# Varying a minibinder against an Archaeoglobus cytoskeletal protein

Our target was the polymer-forming cytoskeletal protein from Archaeoglobus.

Target sequence: MMRIDRKNMVLSVKSGSVVTKNLRFDGTVVAGIDCSFLGSIEAKEVNLGRGCVVGGVIRAEEVTVGAYSNFNEIEAEDVVVLAGCKGKRITAKSDVRVAKNCEIDEIRAGNRLLIEGNSKIGKMEARKIIAYG

Starting binder: MKKLKIKSLEQLVREMKKAVENGTIVELDLEPLSGGGKYRVWVSNILDSAGVEVSARLEKRRKGEEQ

Predicted starting complex, target first:
Amino acid sequence: MMRIDRKNMVLSVKSGSVVTKNLRFDGTVVAGIDCSFLGSIEAKEVNLGRGCVVGGVIRAEEVTVGAYSNFNEIEAEDVVVLAGCKGKRITAKSDVRVAKNCEIDEIRAGNRLLIEGNSKIGKMEARKIIAYG
Amino acid sequence: MKKLKIKSLEQLVREMKKAVENGTIVELDLEPLSGGGKYRVWVSNILDSAGVEVSARLEKRRKGEEQ
């Protein structure tokens, strides 16, 4: 289910895993396809594969959310959300990029917010918005 | 990439809709609307069967709030 590469400080979560407890790791968390996290994820970097579901808050410096994933809240410095994702809130100190066909209730970016076409954002705030159809 | 300093909410909505509808890319610098940090600029991008809808509004920032 989980494997740690202590040389590189990478915690790998095998595809299809269900993680029921809050996950804290002082390094990079890399999840495979279709993982479910019932609680929160706290790390330096979080990289979720396709089709993941996270019920708790994701806190990291860098977060990448794989396509067709569902999340609740993300708190980070930089966030990348790939295509077809759904979530409630992103708060980033710097940049957020949202790929096509996402539905996100609220995004706050401290610097730039890039939004690809067909995404539905309930409300968003940034210094610069880059809009692409 | 076209880069614009946005001076009004009307301009913001118009330029964002134009880029999405035309399949082009634009960078919208919202700092002129912020009044030096006095205002938050909220933007909504809503898709429906009739097309792309964009709206925007200013919210006066409460003393002590940080972005």

All the structures and binding effects here were computed, and none was measured.

## Step 1: Arg40Tyr

We began on the binder's third strand, where Arg40 formed a salt bridge with target Glu125, close to the like charge of target Arg108. With Arg40Tyr, the predicted association seemed to deteriorate sharply. The binder could no longer be placed reliably, perhaps because tyrosine had no charge to offer the glutamate.

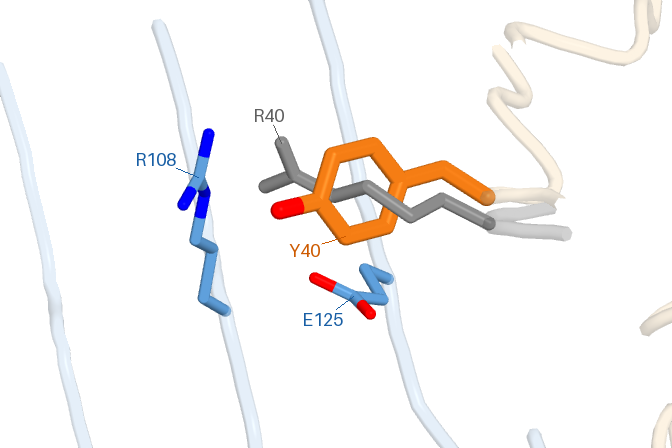
Arg40Tyr, with the old side chain in gray, the new one in orange, and target Arg108 and Glu125 in blue. Each close-up shows one of several predicted models, with close polar atoms joined by dashes; a bond that most other predictions lack is treated as absent in the text.

## Step 2: Arg40Leu

Next, the same arginine, the partner of target Glu125, became leucine. Taken alone, Arg40Leu was predicted to bind far less tightly than the running best, still our starting design. Again no dependable pose emerged. An aromatic and an aliphatic replacement had fared alike, which suggested that the positive charge mattered.

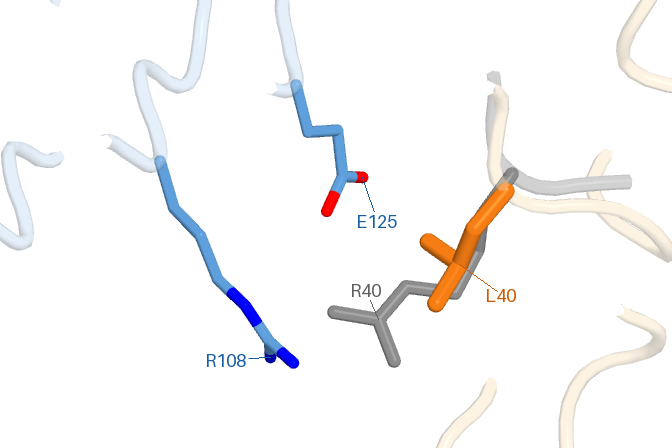
Arg40Leu beside target Arg108 and Glu125.

## Step 3: Asn45Tyr

Farther along that strand, Asn45 hydrogen-bonded to the backbone of target Ser119 and paired, backbone to backbone, with target Ile121. The modelled complex bearing Asn45Tyr was likely tighter than with the running best, and the change was carried forward.

Tyrosine kept the pairing, lay against target Ile115, Ser119, Ile121 and Met124, and hydrogen-bonded to the backbone of target Gly117. Binder Leu47 also gained a backbone bond to target Ser119. The ring probably helped by covering hydrophobic surface while still offering a polar tip.

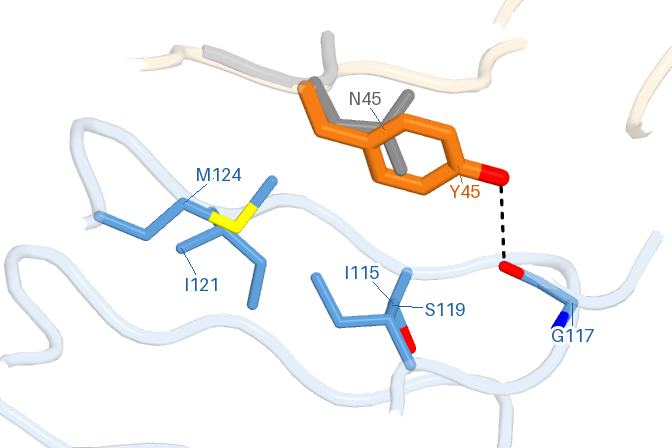
Asn45Tyr among target Ile115, Gly117, Ser119, Ile121 and Met124.

## Step 4: Leu28Ala

On the binder's second strand, Leu28 shared a backbone hydrogen bond with target Ile129. The Leu28Ala variant was expected to lose a great deal of affinity, and its placement was uncertain. Why, when alanine could make the same bond? Possibly the leucine side chain braced the binder's own fold.

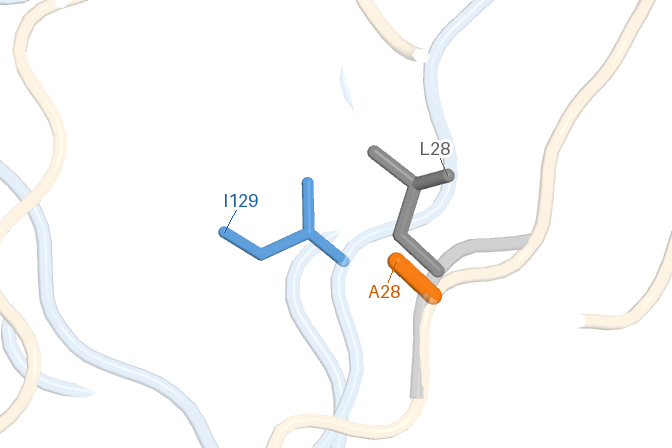
Leu28Ala opposite target Ile129.

## Step 5: Val43Trp

Binder Val43, on the third strand, paired with the backbone of target Met124 and nestled against that residue and target Ile129. With Val43Trp, the computed association seemed to weaken greatly. No convincing arrangement appeared, and tryptophan may simply have been too bulky for the space.

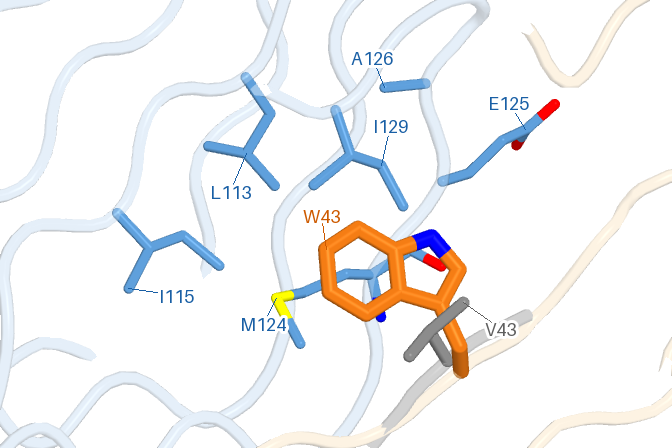
Val43Trp with target residues including Ile115, Met124 and Ile129.

## Step 6: Val20Ser

In the binder's helix, Val20 only grazed target Gly133. By itself, Val20Ser was predicted to bind less tightly than the running best. Serine made the same faint contact, while binder Tyr45 stopped packing against target Ile121 and binder Leu30 met target Arg127. A small polar group probably suited this spot less than a hydrophobic one.

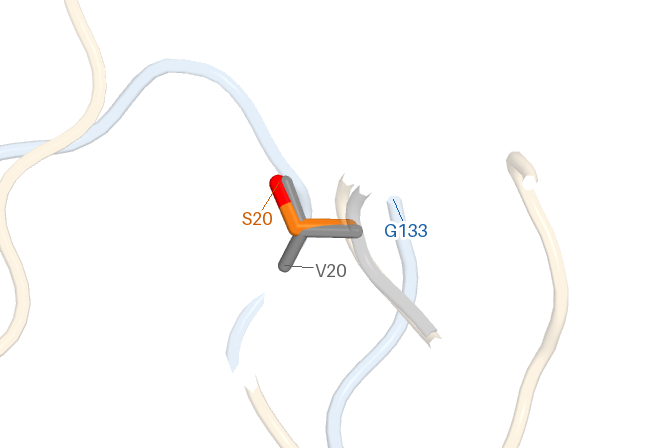
Val20Ser near target Gly133.

## Step 7: Tyr45Phe

This change removed the hydroxyl from binder Tyr45, which bonded to target Gly117 while its ring lay against target Ile115 and Met124. The predicted complex bearing Tyr45Phe was likely far looser than with the running best. We had no trustworthy pose to inspect, but the comparison implied that the ring needed its hydrogen-bonding tip.

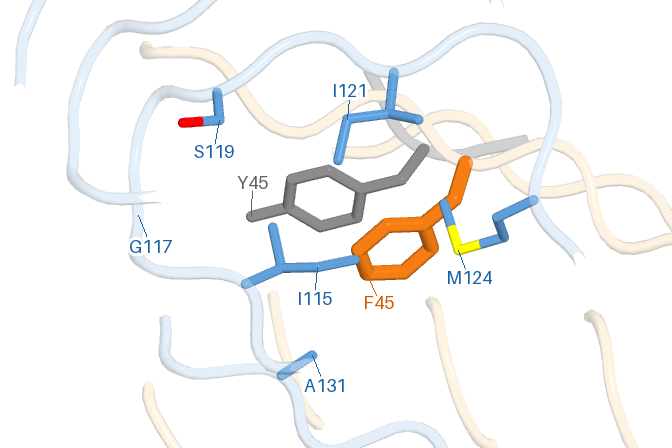
Tyr45Phe with target residues including Ile115, Gly117, Ser119 and Met124.

## Step 8: Leu28Glu

Here binder Leu28, the backbone partner of target Ile129, became glutamate. The Leu28Glu variant was expected to suffer a large loss of affinity. Its position on the target was unresolved; a charge may have disturbed hydrophobic packing that supported the strand.

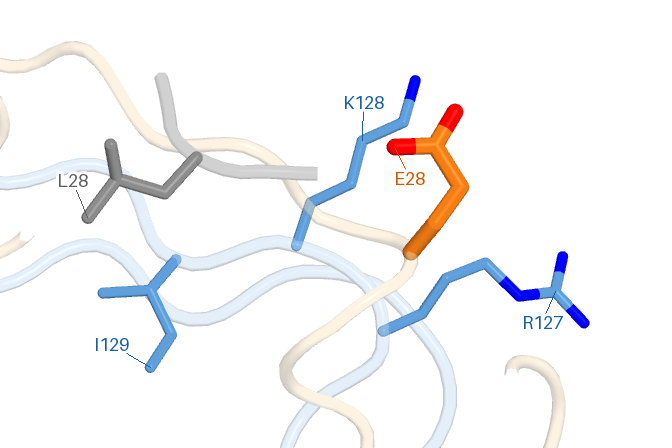
Leu28Glu laid onto the earlier design's pose, beside target Arg127, Lys128 and Ile129.

## Step 9: Val41His

Val41, on the binder's third strand, scarcely reached target Met124 and Glu125. With Val41His, the modelled association seemed to deteriorate severely, leaving no reliable pose. Such light contacts did not explain that, though a larger, polar ring might have upset the binder's own packing.

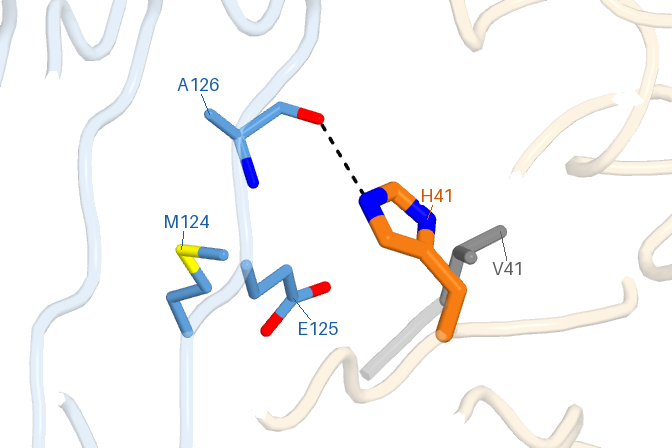
Val41His near target Met124, Glu125 and Ala126.

## Step 10: Leu47Gln

On the same strand, Leu47 rested against Gly117 and Asn118 in a target loop and paired with the backbone of target Ser119. Taken alone, Leu47Gln was predicted to bind far more tightly than the running best, so it was kept alongside Asn45Tyr.

Glutamine preserved the pairing and added a hydrogen bond to the backbone of target Asn118, to which binder Tyr45 now bonded too. The loop's backbone apparently favored a polar partner, which leucine could not supply.

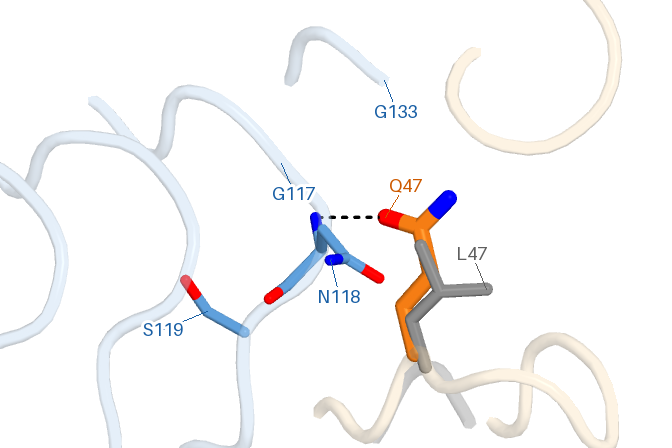
Leu47Gln with target Gly117, Asn118, Ser119 and Gly133.

## Step 11: Asp29His

Back on the binder's second strand, Asp29 lay against target Lys128. The computed complex bearing Asp29His was likely much looser than with the running best, and its geometry was doubtful. Losing a negative charge near the lysine was a plausible cause, although the two had shown no salt bridge.

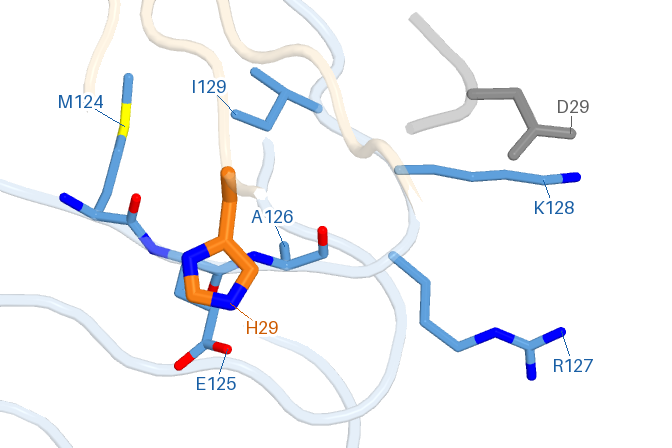
Asp29His laid onto the earlier design's pose, alongside target Met124 through Ile129.

## Step 12: Ile46Met

Binder Ile46, between the two retained changes, leaned on target Lys120. The Ile46Met variant was expected to keep roughly the affinity of the running best, and it was not adopted. Methionine touched the same lysine, so either nonpolar chain seemed adequate.

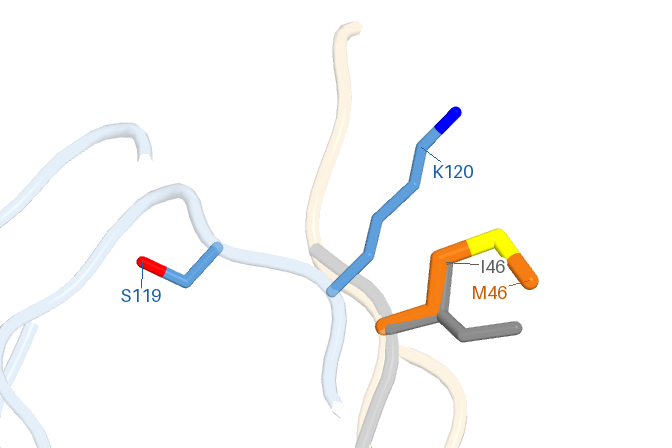
Ile46Met beside target Ser119 and Lys120.

## Step 13: Thr24Tyr

Thr24, in a binder loop, just brushed target Ala131, Tyr132 and Gly133. With Thr24Tyr, the predicted association seemed to deteriorate. The ring found no substantial contact, and binder Tyr45 lost its bond to target Asn118, so the cost may have been indirect.

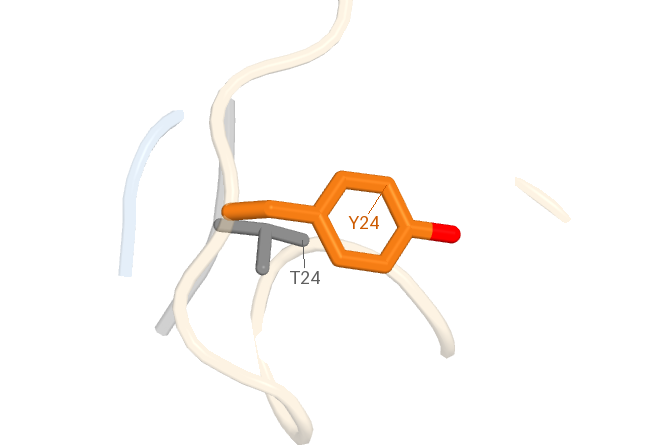
Thr24Tyr, with no target residue near enough to be drawn.

## Step 14: Leu28Ala

Alanine again replaced binder Leu28 opposite target Ile129, this time with binder Gln47 present. In this setting, Leu28Ala was predicted to bind less tightly than the running best.

The backbone bond survived, but binder Met16 left target Met124 and Ala131 for Ile129, and binder Tyr45 lost its bond to target Asn118. Those shifts fitted the idea that leucine held other interface residues in place.

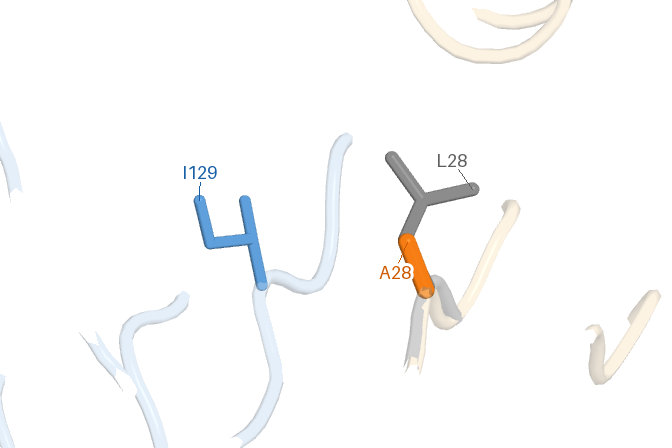
Leu28Ala next to target Ile129.

## Step 15: Trp42Ile

Trp42, on the binder's third strand, spread across target Glu106, Arg108, Lys123, Met124 and Glu125. The modelled complex bearing Trp42Ile was likely about as tight as with the running best, which stayed in place. Isoleucine reached only target Lys123 and Glu125, suggesting that the broad ring's extra contacts added little.

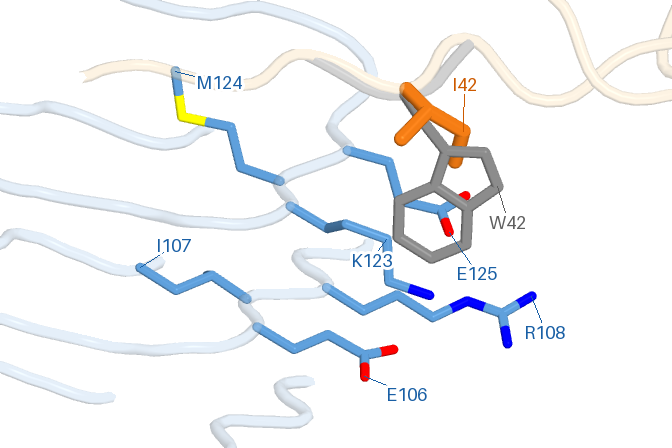
Trp42Ile with target residues including Glu106, Arg108, Lys123 and Glu125.

## Step 16: Val20Phe

We returned to the binder's helix, where Val20 now skimmed target Ala131 and Gly133. The Val20Phe variant was expected to gain a great deal of affinity, and it became the running best.

Phenylalanine settled against target Ile115, Gly117, Ala131, Tyr132 and Gly133, while binder Thr24 gained a backbone bond to that last glycine. The ring seemingly reached a largely nonpolar patch that both valine and serine were too short to cover.

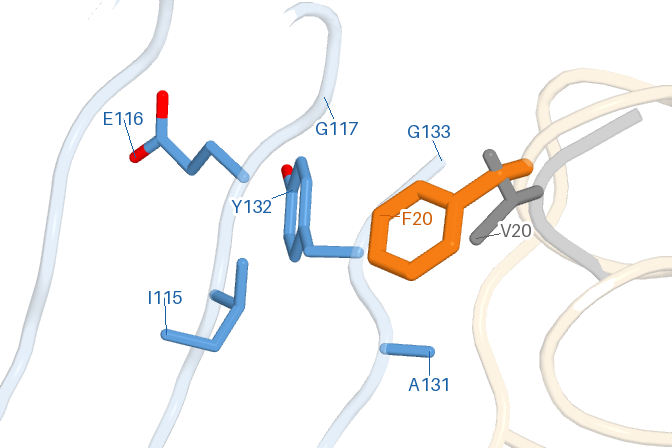
Val20Phe with target Ile115 through Gly117 and Ala131 through Gly133.

## Step 17: Gly23Lys

In the binder loop after the helix, Gly23 hardly met target Gly133. With Gly23Lys, the predicted association seemed to hold, and the running best was unchanged. Lysine did lie against the target glycine, but that contact presumably offered little.

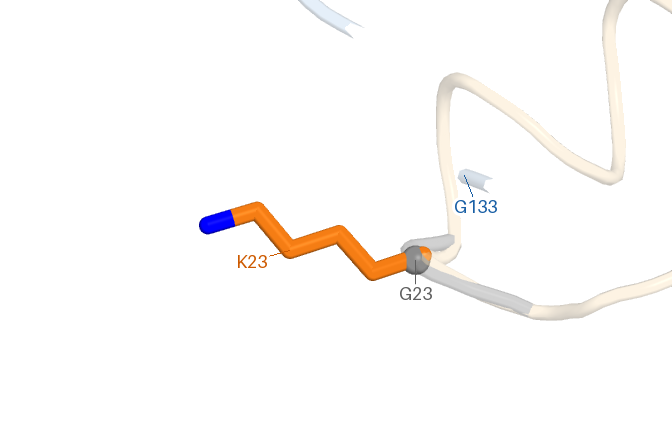
Gly23Lys near target Gly133.

## Step 18: Trp42Val

Binder Trp42, now covering target Arg108, Lys123, Met124 and Glu125, became valine. Taken alone, Trp42Val was predicted to bind about as tightly as the running best, and was not retained. Like isoleucine, valine touched target Lys123 and Glu125, which apparently sufficed even though binder Arg61 lost its salt bridge to that glutamate.

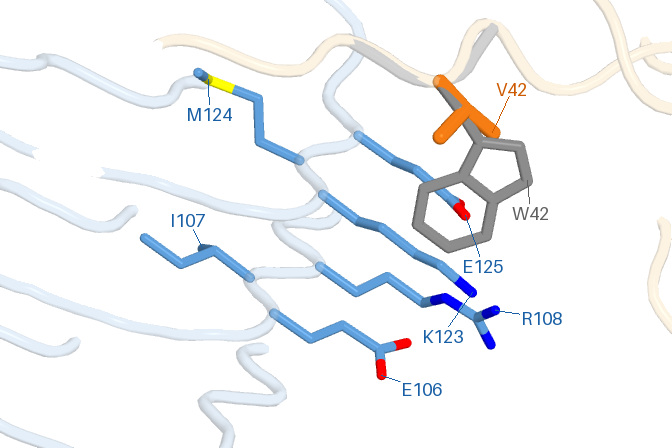
Trp42Val with target residues including Arg108, Lys123, Met124 and Glu125.

## Step 19: Ile25Lys

Ile25, on the binder's second strand, sat against target Tyr132. The computed complex bearing Ile25Lys was likely little different in strength from the running best, so isoleucine stayed. Lysine kept the contact, perhaps through the hydrocarbon part of its side chain.

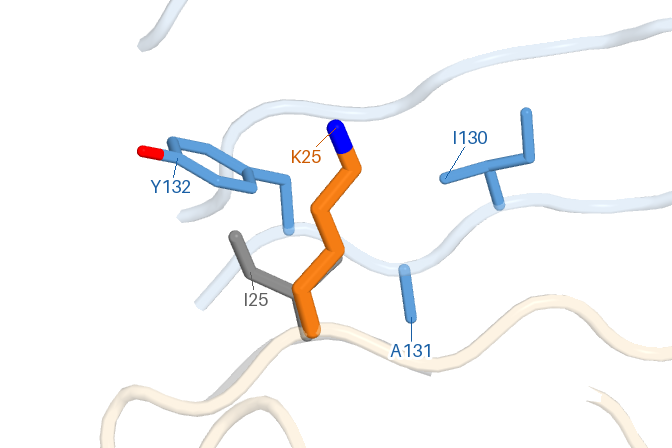
Ile25Lys beside target Ile130, Ala131 and Tyr132.

## What this target wanted from a binder

The best design overall carried Val20Phe + Asn45Tyr + Leu47Gln. It was predicted to bind far better than the start, with a confidently modelled interface.

Final binder: MKKLKIKSLEQLVREMKKAFENGTIVELDLEPLSGGGKYRVWVSYIQDSAGVEVSARLEKRRKGEEQ

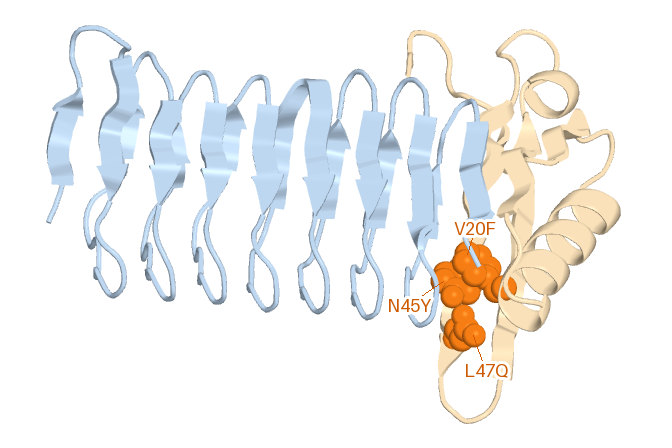
The whole final complex, with the target in pale blue, the binder in pale orange, and the side chains that differ from the start as orange spheres.

So what did the predictions favor? The foundation was backbone pairing: binder Val26, Leu28 and Leu30 with target Ala131, Ile129 and Arg127, and binder Val43, Tyr45 and Gln47 with target Met124, Ile121 and Ser119.

On that frame, they favored a large hydrophobic ring at binder position 20, a ring with a hydroxyl at 45, and a hydrogen-bonding amide at 47, the last two engaging the target's loop backbone at Asn118. They also favored keeping positive Arg40 opposite target Glu125 and negative Asp29 beside target Lys128. Binder positions 23, 25, 42 and 46 tolerated the replacements tried, without clear benefit.

The things to avoid in the binder were serine at 20, tyrosine at 24, a shortened or charged side chain at 28, and a bulky ring in place of valine at 41 or 43. Contact alone was a poor guide: Trp42 touched a broad surface yet appeared replaceable, while the predictions favored keeping Leu28 and Val41, whose side chains hardly met the target.